Student: Which surface does this nanobody cover on its target, an acyl-CoA dehydrogenase from Staphylococcus?

Target: MNDMDNSFLITTEIQRKWIEKFKAIGDTFKAKSEYNDQHSQFPYKNIEWLIKEGYGKLTLPKAYGGEGATIEDMVILQSFLGELDGATALSIGWHVSVVGQIYEQKLWSQDMLEQFAVEINNGALVNRAVSEAEMGSPTRGGRPSTHAVKADDGYILNGVKTYTSMSKALTHIIVAAYIEELESVGFFLVDRNLPGVEIADNWNVLGMRATESHDLILNDVKVPLKHLVETEKSKSAKWLDIAYTKLLFRYSTSC

Starting nanobody: QVQLVESGGGLVQPRGSLRLSCAASGFDISVYRMSWYRQAPGKEREMVSTIYANGDPINYSDSVKGRFTISRDNAKNTVYLHMNSLKPEDTAVYYCNAGGFLGNPWGQGTQVTVSS

Predicted complex (target, then binder):
């Protein structure tokens, strides 16, 4: 397998800054990677270090207090990080990709972009939860069984999502649900600590023991109206597709 | 391992005061939003107050605003809830919580009982 950092030109200050930080911590990450993989443990200390150093706001725009990294910056940095610990790179890679997508494409209201940026600057970790377990048949008509019903000043969510990477470490989850009131699919920002949010163990995906894969269970979860953050699905998934398919899995699966 | 331990609860008279503590171990609270929640018998857990990693902003539920003060001491890895002007409806088990990074933020809680 080619070492990604041997084949790339380092061209930006953000890239140089983070590569130097990765080189400085590298032996610590590699030592923990072997232990975590052997014991099926999520790399909490590596993720904590990344958040403490500001990597969680890598793709958050500078106007919101972030580093303003481009998709190219992210791709290069994730490849270096993956050489140190694939599970760490995969886990944080989803977060930085989701943040990059949301803010580049302005997917949320300005009010929610501002509010969520405060969370990101304070250690928030986010991923999307779209997939569902299917018992013997595919979802018909493209409608998820996870659903949202309008009530009082918000929505009540119920359902089960299948889920990969960082599930227990996430502070926020963007949940795809069918909105009964609107007869359409929407995306809900769910705080992990809301009553009725539960994460159940669902043993690792082959070869990725340290990245934990869990079901997200929603049992009468009440969310505010503002937390219906997206009602359309026409936006590009480029941030997520590139980070997930081209670099993180190449490190994890092709050695 | 990651642990949050709440303490400082007890029996107190109406209009009295208590200070709750939440000691964290196994992780560094300085990077997390920290919160207090409470749960009265037969009710769902509700947010009481949240303090962000840098100590600001601070949020309170309407039911405690002006009476409770949340604070953090990152050097001691501890979060506090100073409760003044206590009322019988403040009777609950109080829990602290780290804002989600580690996924297992709840301890056994500390009982606060306000009698009349």
């Amino acid at each position: 397998m080619n070492d990604m950092d041997n084949s790339f030109l380092i061209t930006t200050e953000i890239q140089r800054k983070w590569i130097e930080k990765f080189k400085a911590i590298g032996d610590t990450f590699k030592a923990k990677s072997e232990y975590n993989d052997q014991h099926s443990q999520f790399p909490y200390k590596n993720i904590e270090w990344l958040i403490k150093e500001g990597y969680g706001k890598l793709t958050l725009p500078k106007a919101y207090g972030g580093e303003g990294a481009t998709i190219e910056d992210m791709v290069i940095l994730q490849s270096f990080l993956g050489e140190l610990d694939g599970a760490t790179a995969l886990s944080i890679g989803w977060h930085v990709s989701v943040v990059g997508q949301i803010y580049e494409q302005k997917l949320w209201s300005q009010d929610m972009l501002e509010q969520f940026a405060v969370e990101i600057n304070n250690g928030a970790l986010v991923n999307r939860a779209v997939s569902e377990a299917e018992m013997g048949s595919p979802t018909r008509g493209g409608r998820p069984s996870t659903h949202a019903v309008k009530a009082d000043d918000g929505y009540i969510l119920n359902g089960v999502k299948t889920y990969t990477s960082m599930s227990k470490a996430l502070t926020h989850i963007i949940v795809a649900a069918y909105i009964e009131e609107l007869e359409s699919v929407g995306f809900f920002l769910v705080d992990r600590n809301l009553p009725g949010v539960e994460i159940a163990d669902n043993w690792n995906v082959l070869g990725m023991r340290a990245t934990e894969s869990h079901d997200l269970i929603l049992n009468d979860v009440k969310v505010p109206l503002k937390h219906l953050v997206e009602t359309e699905k026409s936006k590009s998934a480029k941030w997520l597709d590139i980070a997930y398919t081209k670099l993180l899995f190449r490190y994890s699966t092709s050695c | 391992q990651v642990q949050l331990v709440e303490s400082g609860g007890g029996l107190v008279q109406p209009r009295g005061s208590l200070r709750l503590s939440c000691a964290a171990s196994g992780f560094d609270i300085s990077v997390y939003r920290m919160s207090w929640y409470r749960q009265a018998p037969g009710k769902e857990r509700e947010m009481v107050s949240t303090i962000y990693a840098n100590g600001d902003p601070i949020n309170y539920s309407d039911s405690v605003k002006g009476r409770f003060t949340i604070s953090r001491d990152n050097a001691k890895n501890t979060v506090y809830l100073h409760m003044n002007s206590l009322k019988p409806e403040d009777t609950a088990v109080y829990y602290c919580n780290a804002g989600g990074f580690l996924g297992n933020p709840w301890g056994q809680g500390t009982q606060v009982t306000v009698s009349s």

Tutor: It covers a helical stretch from Y44 to K52, a neighbouring patch around V118, E119 and N122, and a loop bearing D191 and N193. Numbering runs sequentially along each chain, with no antibody scheme. Every structure and effect we discuss is computed, and none is measured. Each design is compared with the best so far, the parent sequence.

Student: True or false: S30N in CDR1 is predicted to outperform the parent sequence.

Tutor: False, it is expected to underperform. Binder S30 only grazes target K52, and the asparagine design cannot be placed reliably on the target. So faint a contact does not explain the loss.

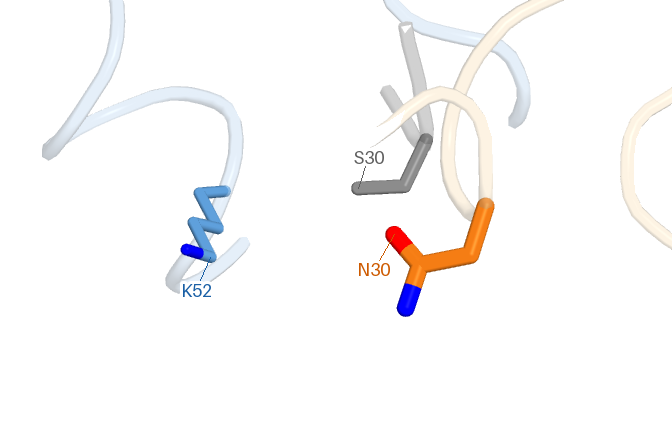
S30N near target K52, with the old side chain gray, the new one orange and target residues blue. Only one of the repeated predictions is pictured each time, with dashes for its possible hydrogen bonds; a bond that most other predictions lack is treated as absent in the text.

Student: Does R33S+G103M, in CDR1 and CDR3, bring a predicted gain in affinity?

Tutor: No, a large predicted drop. Binder R33 forms salt bridges with target E119 and D191, while G103 merely brushes target K168 and R192. The design has no dependable binding geometry. Serine removes a charge and methionine adds bulk, but this pair cannot tell us which matters.

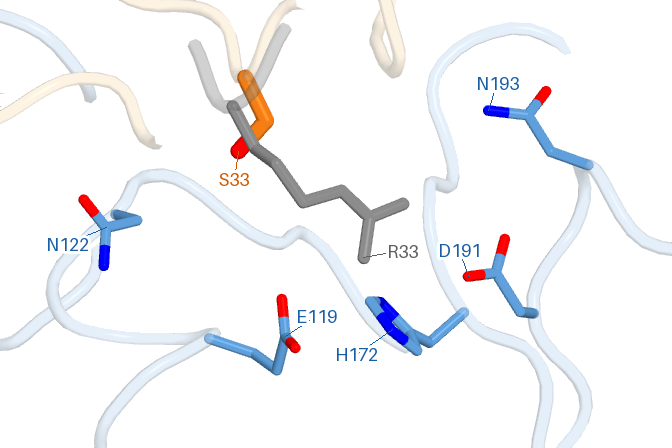
R33S with target E119, N122, H172, D191 and N193.

Student: Is G100Y in CDR3 expected to disrupt association?

Tutor: Yes, modelled association suffers. Binder G100 lies lightly against target K168 to T171 and N193. With tyrosine the placement becomes uncertain, perhaps because the ring is too large for that space.

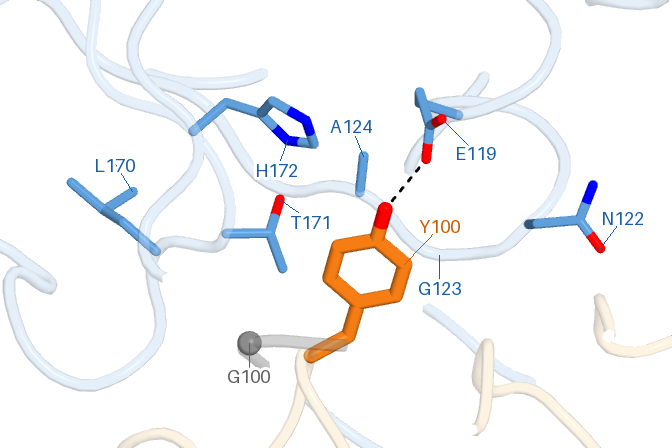
G100Y with target E119, N122, G123, A124 and L170 to H172.

Student: What is the predicted verdict on F27K in CDR1: tighter, looser or the same?

Tutor: Much looser, in the prediction, with no trustworthy arrangement of the complex. Binder F27 has only glancing contact with target K45 and E48, which hardly accounts for that. An aromatic residue here often supports CDR1 from within, so lysine may unsettle the loop.

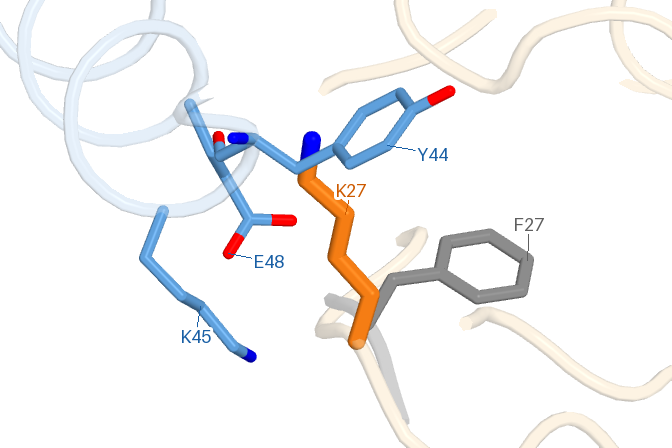
F27K, laid onto the parent's pose, with target Y44, K45 and E48.

Student: Should we expect Y52D in CDR2 to make a weaker binder?

Tutor: Yes, it is predicted to be weaker. Binder Y52 rests against target V118, E119 and N122 and hydrogen bonds to E119. The aspartate design finds no clear fit. It probably gives up nonpolar contact with V118 while bringing a negative charge close to E119.

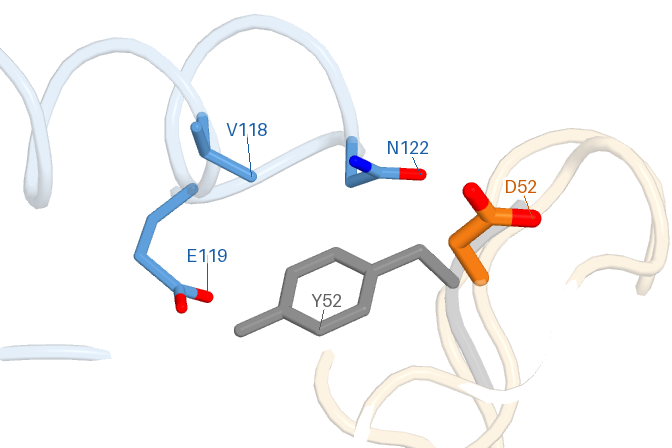
Y52D with target V118, E119 and N122.

Student: Would R33S alone be predicted to bind more or less avidly?

Tutor: Far less avidly, as computed, and again the placement is unreliable. Serine is too short and lacks the charge to replace the salt bridges to target E119 and D191. This mutation is thus enough for a large loss without G103M. The parent sequence is still the starting nanobody.

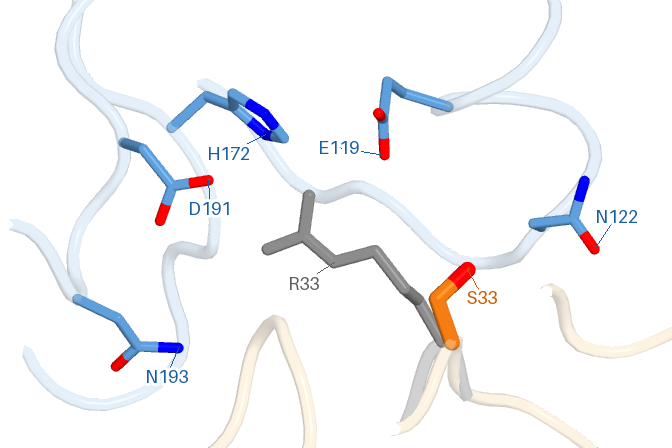
R33S, laid onto the parent's pose, with target E119, N122, H172, D191 and N193.

Student: True or false: R33K+Y52L is predicted to outperform the parent sequence.

Tutor: True, it is expected to do better, and it becomes the parent sequence. Binder K33 keeps the salt bridge to target E119, drops the one to D191, and forms a backbone-to-backbone hydrogen bond with N122. L52 still leans on V118 and N122 but loses tyrosine's contacts with E119. Elsewhere, binder Y32 meets target G123, binder N104 touches R192 and hydrogen bonds to N193, and binder A53 stops pressing against N122. The slimmer pair may let the loops settle better, though neither mutation can take the credit alone.

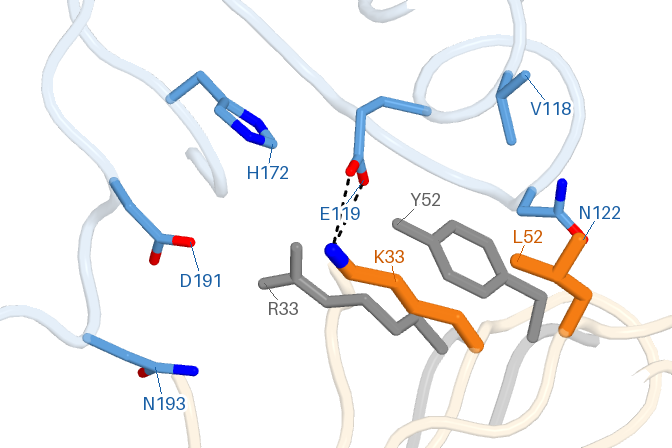
R33K+Y52L with target V118, E119, N122, H172, D191 and N193.

Student: Does L102I in CDR3 raise the predicted affinity?

Tutor: No, computed affinity is about unchanged, so leucine stays. Binder L102 sits against target Y44, and isoleucine also reaches I47, E48 and A169. Either nonpolar side chain seems to serve, and touching more residues need not mean an improvement.

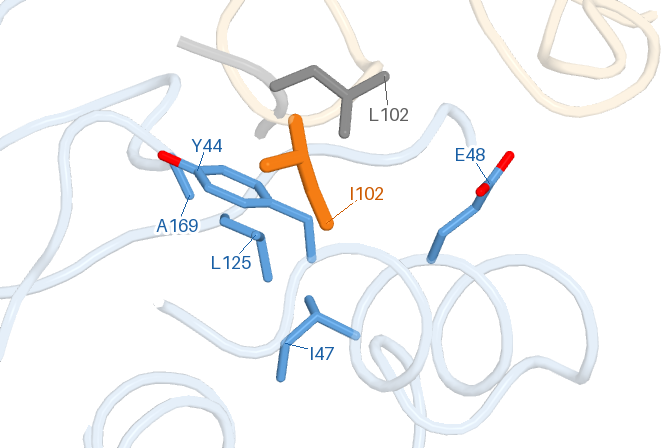
L102I with target Y44, I47, E48, L125 and A169.

Student: Is G100N expected to disrupt association?

Tutor: No, predicted association improves greatly, and the mutation joins the parent sequence. Glycine only skims target G123, A169 and T171. Asparagine hydrogen bonds to E119 and the backbone of N122, and nestles against G123, A124 and T171. A compact amide apparently reaches polar partners in a space that may be too tight for tyrosine.

The binder also shifts. Its K33 now lies against target N122, with its backbone bonding to that side chain instead of the main chain. Binder G99 gains a backbone hydrogen bond to target N193 as N97 loses its bond there, and binder G26 releases target K45.

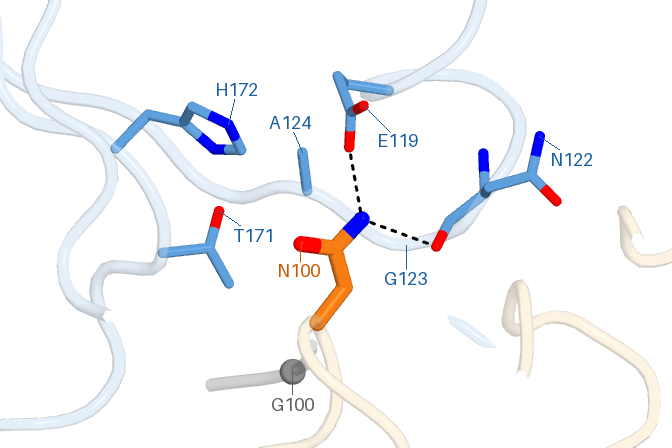
G100N with target E119, N122, G123, A124, T171 and H172.

Student: And the predicted verdict on K33R: tighter, looser or the same?

Tutor: Much looser, as modelled, so lysine stays. Arginine keeps the salt bridge to target E119 and regains D191, but loses lysine's contacts with N122, and the binder moves. Binder Y32 leaves target G123, L52 leaves V118, and A53 trades its backbone hydrogen bond to N122 for simple contact. New contacts from binder D28 and Y32 to target E48 evidently do not compensate. Alongside L52 and N100, the larger arginine seems to pull the binder out of a better fit.

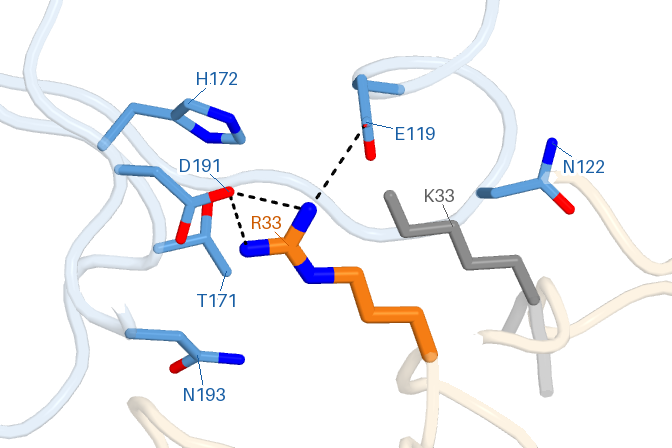
K33R with target E119, N122, T171, H172, D191 and N193.

Student: Should we expect L52P to make a weaker binder?

Tutor: Yes, far weaker by prediction, and L52 is retained. Leucine covers target V118 and N122, whereas the proline design has no convincing placement. Proline is nonpolar too, but its short reach and constrained backbone may spoil both that contact and the shape of CDR2.

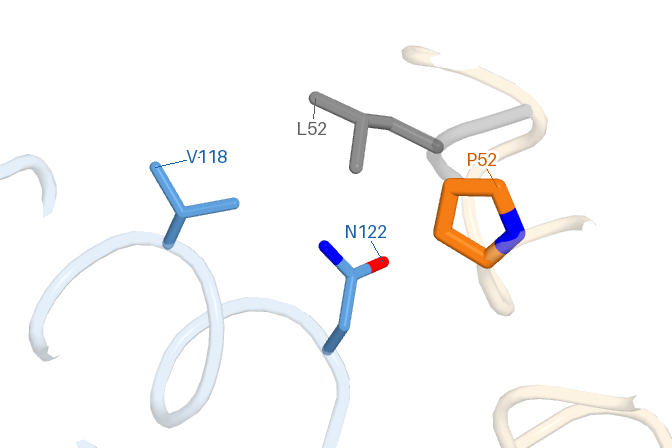
L52P with target V118 and N122.

Student: Would F101Y in CDR3 be predicted to bind more or less avidly?

Tutor: More avidly, as computed, and it enters the parent sequence. Binder F101 lies against target E48. Tyrosine keeps that contact and adds a hydrogen bond, a natural pairing of hydroxyl and carboxylate. That probably explains the gain, even though binder K33 loses its backbone hydrogen bond to target N122.

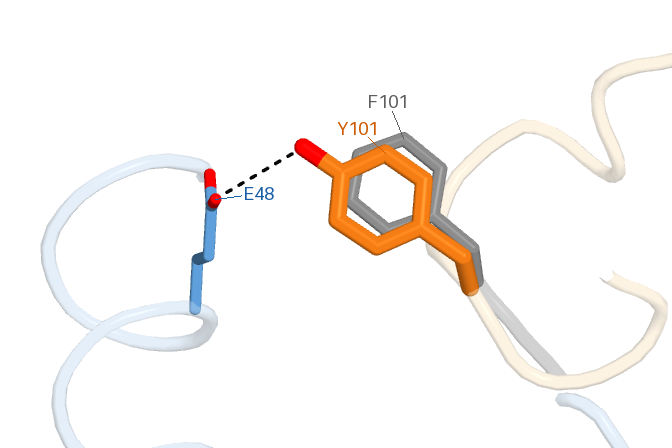
F101Y with target E48.

Student: True or false: V31I in CDR1 is predicted to outperform the parent sequence.

Tutor: False, it is expected to underperform, so valine stays. Binder V31 touches target K52, and isoleucine reaches I51 as well. The contacts do not explain the loss, though the longer side chain may crowd the helix.

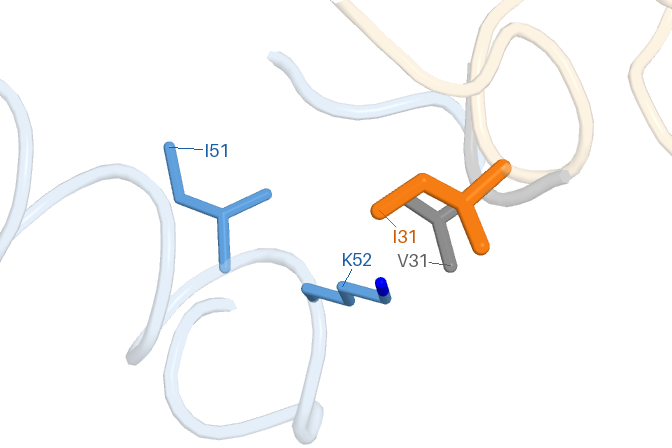
V31I with target I51 and K52.

Student: Does G99P in CDR3 bring a predicted gain in affinity?

Tutor: No, modelled affinity is about the same, and glycine is kept. Both residues hydrogen bond to target N193 through their backbone, and with proline binder K33 recovers its backbone bond to target N122. The loop seems to tolerate the stiffer residue without profiting from it.

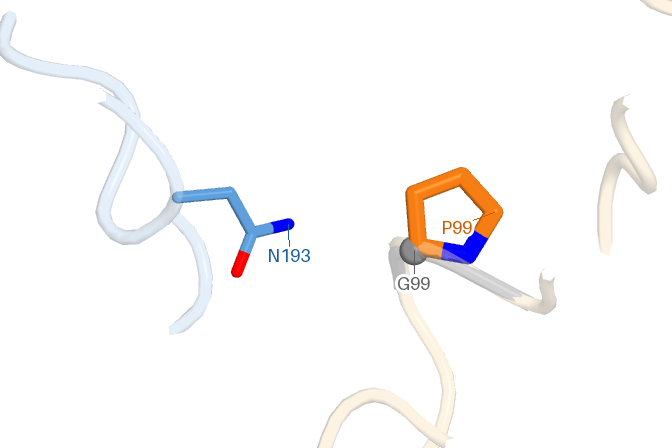
G99P with target N193.

Student: Which design is best overall?

Tutor: The one carrying R33K+Y52L+G100N+F101Y. It is predicted to bind far better than the starting nanobody, and its modelled interface is confident.

Final nanobody: QVQLVESGGGLVQPRGSLRLSCAASGFDISVYKMSWYRQAPGKEREMVSTILANGDPINYSDSVKGRFTISRDNAKNTVYLHMNSLKPEDTAVYYCNAGNYLGNPWGQGTQVTVSS

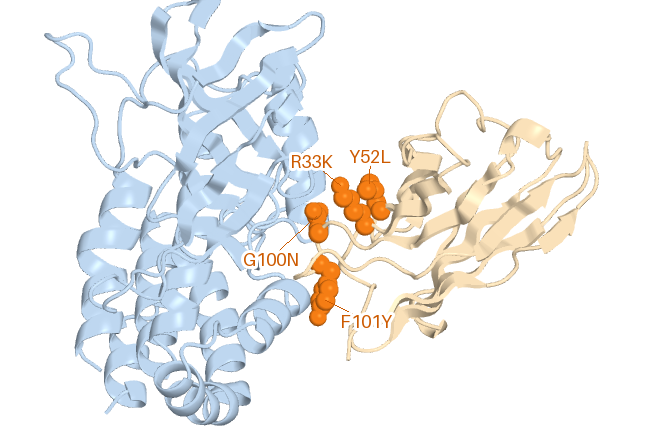
The whole final complex, with the target pale blue, the binder pale orange and the side chains that differ from the start as orange spheres.

Student: What does this target want from a binder?

Tutor: Around target E119 and N122, the predictions favor lysine at binder position 33 for the salt bridge, a compact hydrogen-bonding asparagine at 100, and leucine at 52 to cover target V118. Along the helix, they favor tyrosine at binder 101 to bond with target E48, and leucine or isoleucine at 102 against Y44. The best design also pairs binder D28 with target K52, sets binder Y32 against I51 and G123, and holds target N193 through binder N104 and the backbone at 99.

On the binder, the predictions argue against serine at 33, or arginine there once L52 and N100 are present, and against aspartate or proline at 52 and tyrosine at 100. They also favor keeping F27, S30 and V31 over the replacements tried. Side chains that fit and meet a suitable partner appear to matter more than extra bulk or an extra salt bridge.